# Fitting a minibinder to a Triticeae transposase domain protein

The surface this binder covers is mostly loops, with a little strand, and mixes exposed hydrophobic side chains with charged and polar groups. It belongs to a Transposase Tnp1/En/Spm-like domain-containing protein from Triticeae, and the sequence here may be just one domain.

Target sequence: MRKSRENMDGNLTRVHKQSTQDKSVVHVSSKQKRSPSMEVGTKVILKSSVYPNKRHVAHASILGCNSKKMVGGVELGRQFIEVQVDQPIEECELLVRERENCRTIGDTFTSGLTIAWPSSCVD

Starting minibinder, 68 residues: NYSYEWLSEEDKIIISRAREQQKILSEMQIEVENNKSLSKEEKRRIQKRIALMSYDLAEIEDEIIDAN

Computed backbone of the complex, before any changes:
Amino acid sequence: MRKSRENMDGNLTRVHKQSTQDKSVVHVSSKQKRSPSMEVGTKVILKSSVYPNKRHVAHASILGCNSKKMVGGVELGRQFIEVQVDQPIEECELLVRERENCRTIGDTFTSGLTIAWPSSCVD
Amino acid sequence: NYSYEWLSEEDKIIISRAREQQKILSEMQIEVENNKSLSKEEKRRIQKRIALMSYDLAEIEDEIIDAN
């Protein structure tokens, strides 16, 4: 688990010290609003990783958030998600993590390669 | 901001320094954006490198939280 949290929300669990507390402090509720999910296939909009992080640069689909998966020769990590670009918006936008012969959003769309994108720059 | 009261004092200091460095990097992003001597392409390249450093710092905090 991640003690910090799944939709970045820092919930729990695992095995903290065994203070035998009941697992009562989980903020479970059916009233949770769905955030951008890490579920495979979710459609998202990528935002630029360049300040002020507002420009939309691509439509993409989430492929996963496994922090140990290698994408482009680098572990994804917890700050990134793996995506497939479905349609560029800003073809010349530089990739945050380049791979192989892809330097821009347009390059990765043309090649069909997946990329790592910062999870904080996803709508 | 999260206090993470169960963490060791050493880990709290590491997280605090990583957060302080991320704030400095955010200020540098603004300085680069406002630098009239840089082309648009130069700004994008520099700001991408600054962003990568900030993501590396955020990963340090997440690794510490995961270990505890």

Every structure and binding outcome below is a computational prediction, and none comes from an experiment.

At the start, the binder's first helix leans on target Tyr51, while its second runs from target Val50, past Val96 and Phe80, to Arg78 and Gln79. Each trial makes one or more substitutions in the parent, the best design so far.

1. Q: Would E31I, in the first helix, be expected to raise or lower binding? A: Raise it, most likely. Neither glutamate nor isoleucine keeps a steady hold on the target here. The binder shifts its position, but direct contacts do not explain the gain. E31I is carried forward.

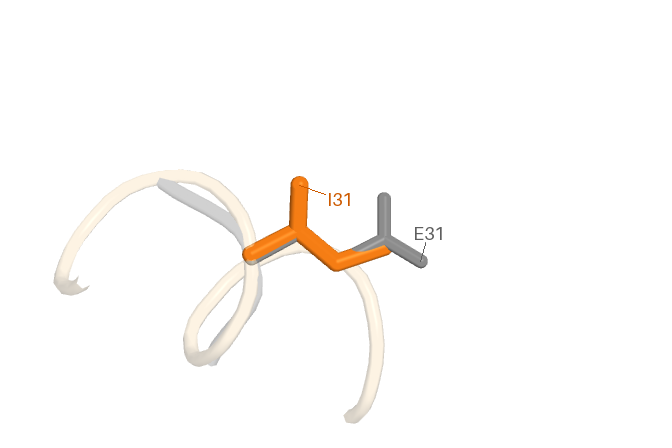
E31I, with the old binder overlaid on the new pose, the old side chain gray and the new orange; target residues, blue in close-ups, are too distant to appear. These views use one predicted model apiece and draw its polar contacts as dashes; some don't hold up in repeat predictions, and the text doesn't count them.

2. Q: Is E33Y, in the first helix, predicted to let the binder engage more strongly? A: Yes, more strongly. The parent's Glu33 has no lasting contact, whereas tyrosine lies against target Tyr51 and Pro52, rings that plausibly suit an aromatic partner. Binder Gln47 also gains a hydrogen bond to the backbone of target Tyr51. E33Y is kept.

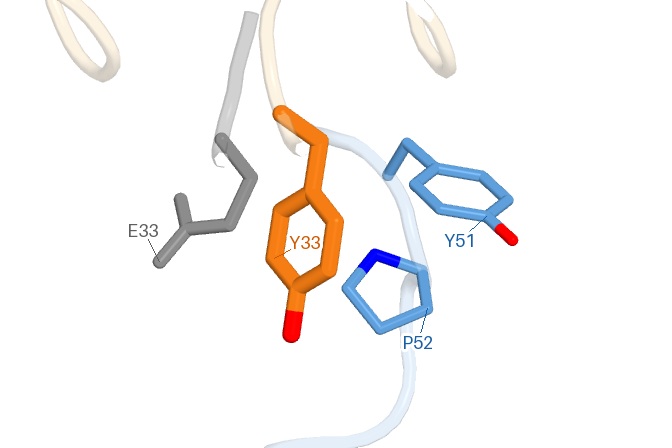
E33Y beside target Tyr51 and Pro52.

3. Q: Does Y55T, in the second helix, improve modelled binding, or is it a liability? A: It's a large liability. Binder Tyr55 rests on target Phe80, Val96 and Pro118, but threonine reaches only Phe80. It is probably too small and polar for this hydrophobic patch, and a new salt bridge from binder Glu59 to target Arg97 does not compensate. The parent stays.

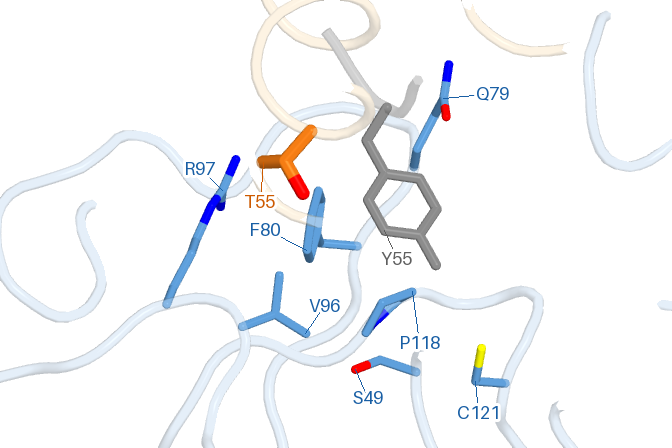
Y55T with target Phe80, Val96, Arg97 and Pro118.

4. Q: Relative to the parent, would Y55I be expected to raise or lower binding? A: Neither; binding would likely stay about the same. Isoleucine keeps tyrosine's contacts with target Phe80 and Pro118 and trades Val96 for Gln79. This suggests that the position needs hydrophobic bulk more than an aromatic ring. The parent retains Tyr55.

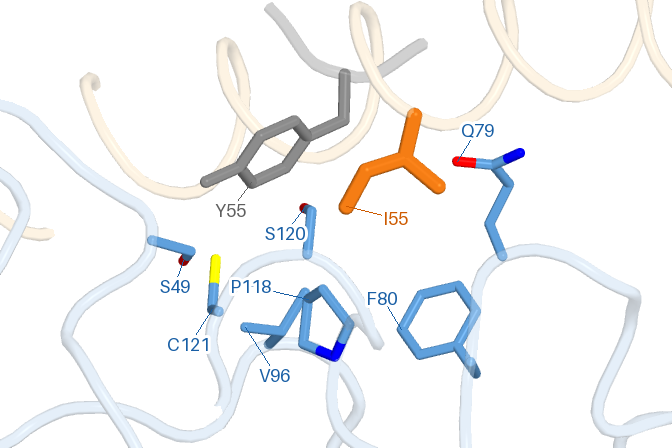
Y55I with target Gln79, Phe80, Val96 and Pro118.

5. Q: Will Q29K, in the first helix, give stronger predicted engagement? A: No, far weaker. Binder Gln29 sits against target Tyr51, and with lysine the binder cannot be placed reliably. A positive charge may be unwelcome beside this loop, which also carries target Arg55, but that is conjecture. Q29K is dropped.

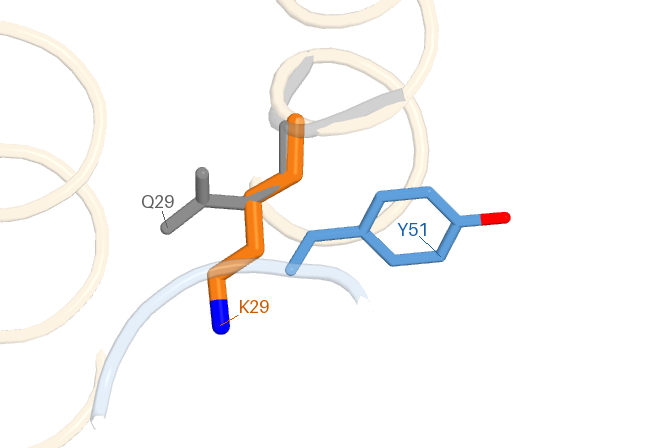
Q29K near target Tyr51, with the variant overlaid on the parent's pose.

6. Q: Do Y33W in the first helix and R44Y in the second improve computed binding, or are they a liability? A: Together, a liability. Binder Trp33 keeps target Tyr51 but loses Pro52. Binder Arg44 only grazes the target, while Tyr44 meets target Val50 and Leu94 and hydrogen-bonds to Glu93 and the Leu94 backbone. Losing Pro52 may outweigh those additions, though neither substitution is tested alone. Neither is kept.

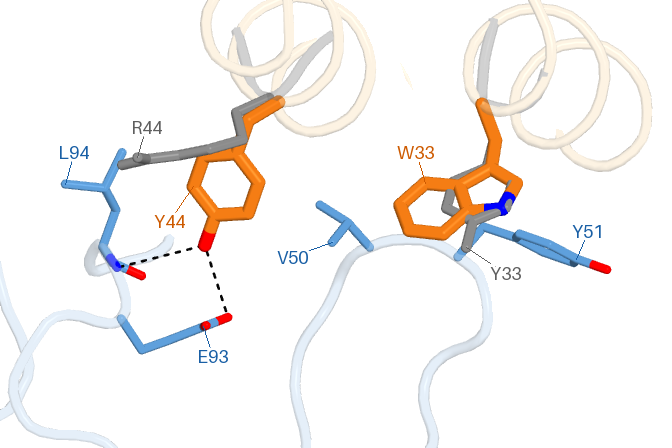
Y33W and R44Y with target Val50, Tyr51, Glu93 and Leu94, the old binder overlaid on the new pose.

7. Q: Would Q47R, in the second helix, be expected to raise or lower binding? A: Lower it sharply, most likely. Binder Gln47 touches target Val50 and hydrogen-bonds to the backbone of target Tyr51. With arginine, no trustworthy arrangement emerges, perhaps because the longer, charged side chain cannot reproduce that close fit. The parent is unchanged.

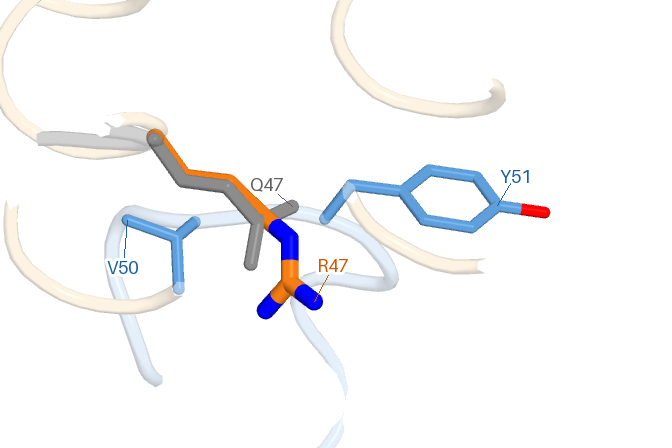
Q47R near target Val50 and Tyr51, with the variant placed on the parent's pose.

8. Q: Is D62N, late in the second helix, predicted to make the binder engage more strongly? A: No, less strongly. Asparagine still touches target Arg78 but loses aspartate's hydrogen bond to target Gln79, and binder Gln47 loses its bond to the target backbone too. A carboxylate probably serves better, accepting a hydrogen bond while complementing the arginine's charge. The binder keeps Asp62.

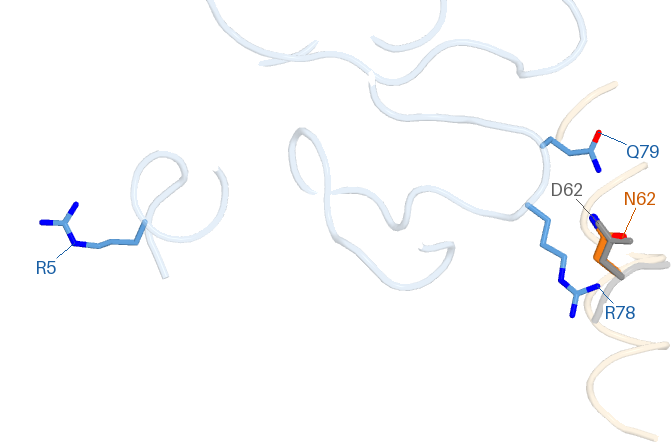
D62N with target Arg5, Arg78 and Gln79.

9. Q: Do Q47T and A51F, both in the second helix, help or hinder modelled binding? A: They hinder it greatly. In the parent, binder Gln47 holds target Val50 and Tyr51, and binder Ala51 just brushes target Ser49. The variant's placement is uncertain. Threonine may fall short of the loop, or phenylalanine may crowd it, but the effects cannot be separated. Both are discarded.

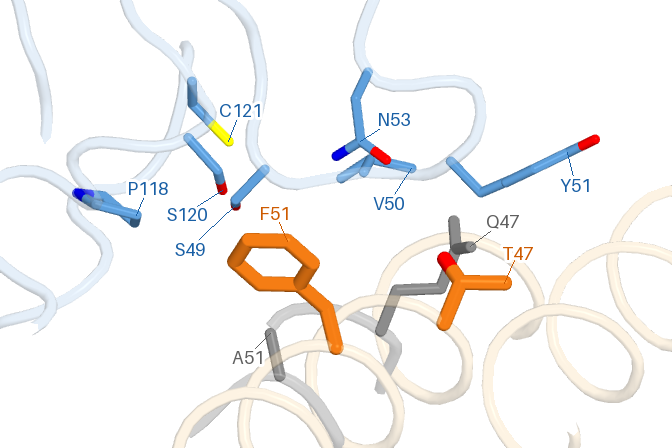
Q47T and A51F with target residues including Ser49, Val50 and Tyr51.

10. Q: Would Q21R, in the first helix, be expected to raise or lower binding? A: Raise it, most likely. Neither side chain has a steady target partner. As the binder shifts, its Glu59 meets target Gly77 and its Arg45 no longer sits close to target Arg103. Reduced repulsion could help, but both changes also accompany D62N, so the cause remains unclear. Q21R joins the parent.

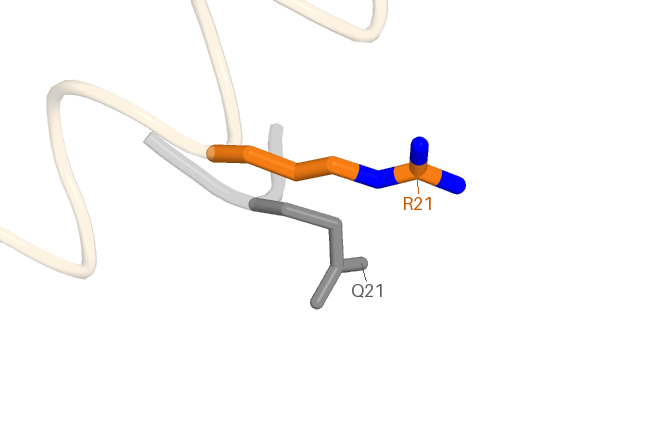
Q21R, with no target residue near enough to draw.

11. Q: Will A58L and E59D, in the second helix, strengthen predicted engagement? A: No, they weaken it greatly. Binder Leu58 touches target Gln79, as alanine does. Binder Glu59 contacts target Gly77 and hydrogen-bonds to the Arg78 backbone, whereas Asp59 scarcely reaches the loop. Binder Asp66 also loses its packing against target Arg78. The shorter acid is a plausible cause, although leucine's bulk may contribute. The parent stands.

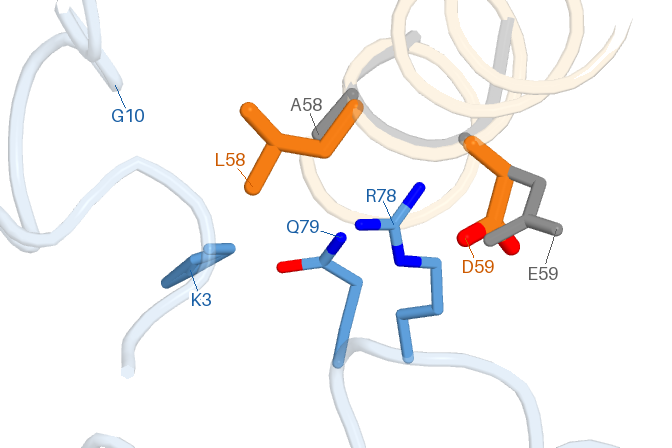
A58L and E59D near target Arg78 and Gln79, with the old binder overlaid on the new pose.

12. Q: Do I30L in the first helix and R44L in the second improve computed binding, or are they a liability? A: They are a large liability. Binder Leu30 keeps isoleucine's contact with target Tyr51. Binder Leu44 rests on target Val50 and removes a positive charge near target Arg55. These changes look harmless or helpful, so the contacts leave the loss unexplained. Neither is kept.

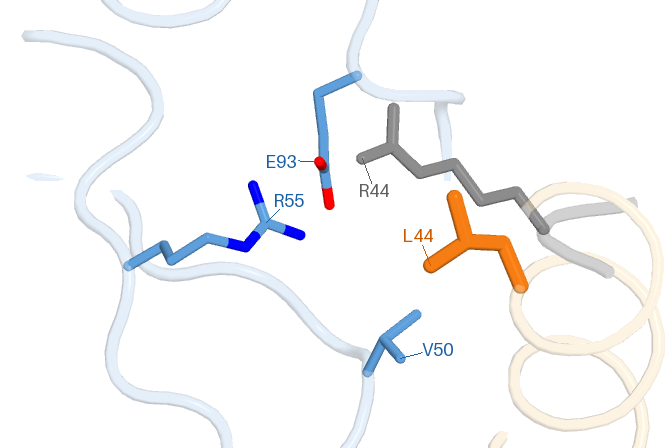
R44L with target Val50, Arg55 and Glu93.

13. Q: Would D62Y and I65V, near the end of the second helix, be expected to raise or lower binding? A: Lower it, most likely. Binder Tyr62 lies against target Arg78 and Gln79 without aspartate's hydrogen bond, and binder Asp66 stops packing against that arginine. Binder position 65 has no steady contact either way. The result echoes D62N and suggests the acid matters, though I65V could share the blame. Both are dropped.

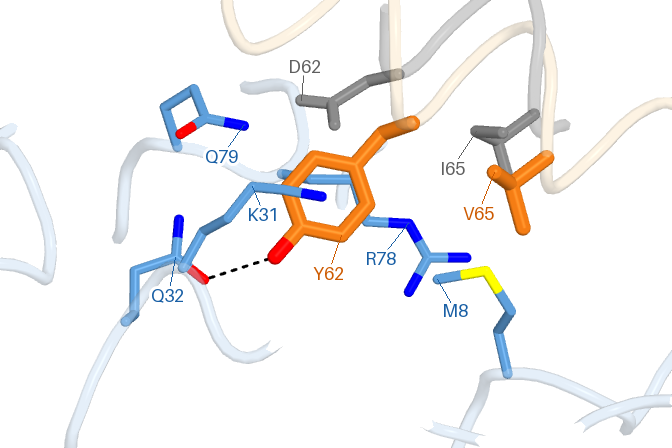
D62Y and I65V with target residues including Arg78 and Gln79.

14. Q: Is W6Y, in the binder's N-terminal loop, predicted to make it engage more strongly? A: No, about as strongly. Tryptophan only skims target Lys23 and Val25, and tyrosine makes no lasting contact, so there is apparently little to lose. The parent keeps Trp6.

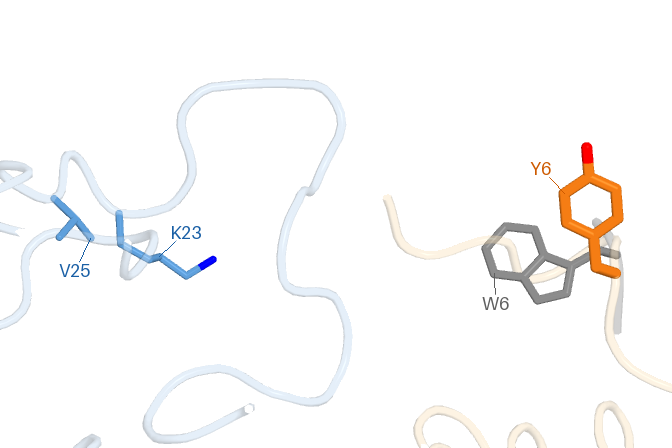
W6Y with target Lys23 and Val25.

15. Q: Do Y33R in the first helix and R45K in the second help or hinder modelled binding? A: They hinder it severely. In the parent, binder Tyr33 covers target Tyr51 and Pro52, while binder Arg45 grazes target Leu94. The variant finds no dependable binding position. Given the gain from E33Y, losing the ring seems the likelier cause, but the pair cannot prove it. Neither is carried forward.

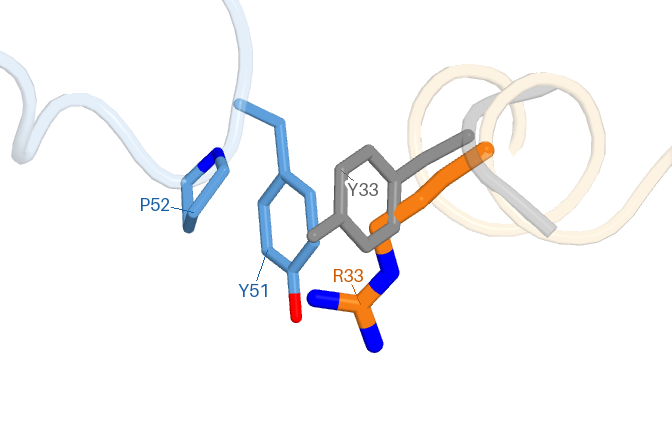
Y33R near target Tyr51 and Pro52, with the variant overlaid on the parent's pose.

16. Q: Would Q22I in the first helix and D56N in the second be expected to raise or lower binding? A: Raise it, most likely. Neither position contacts the target steadily, before or after. The binder shifts, but the contacts offer no explanation, and neither substitution can take sole credit. Both are kept.

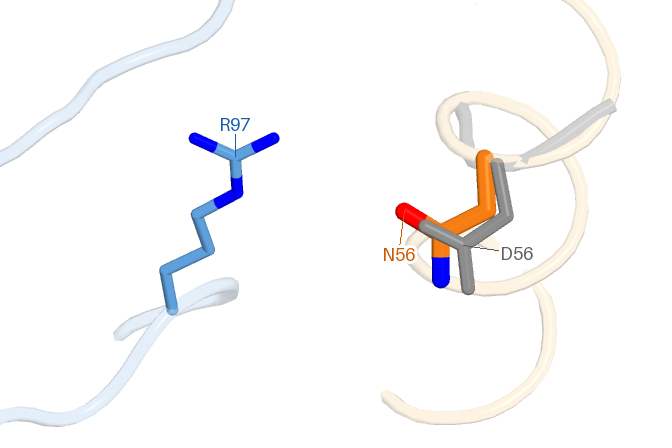
D56N near target Arg97, with the old binder overlaid on the new pose.

The best design carries Q21R, Q22I, E31I, E33Y and D56N. It is predicted to bind far better than the start, with a confidently modelled interface.

Final sequence: NYSYEWLSEEDKIIISRARERIKILSEMQIIVYNNKSLSKEEKRRIQKRIALMSYNLAEIEDEIIDAN

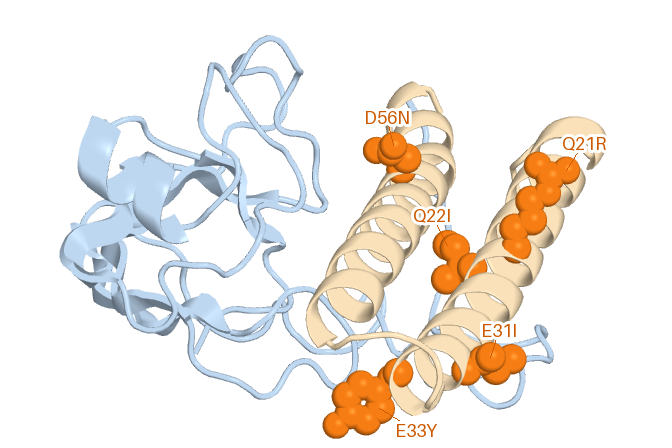
The final complex, with the target pale blue, the binder pale orange and side chains that differ from the start as orange spheres.

What does this target want? Around its Val50, Tyr51 and Pro52, the predictions favor uncharged binder side chains: Tyr33 against the rings, Gln29 and Ile30 alongside, and Gln47 bonding to the backbone. Target Phe80 and Pro118 call for a sizeable hydrophobic residue at binder position 55, either tyrosine or isoleucine. Near target Arg78 and Gln79, the favored design keeps its acidic Glu59, Asp62 and Asp66, with the clearest evidence for Asp62. Binder Lys48 pairs with target Glu98 and binder Leu52 covers target Val96, though neither is varied.

The predictions argue against lysine at binder position 29, arginine at 47, threonine at 55 and removing the acid at 62. They also favor exploring beyond the interface, since Tyr33 is the only retained substitution that steadily touches the target.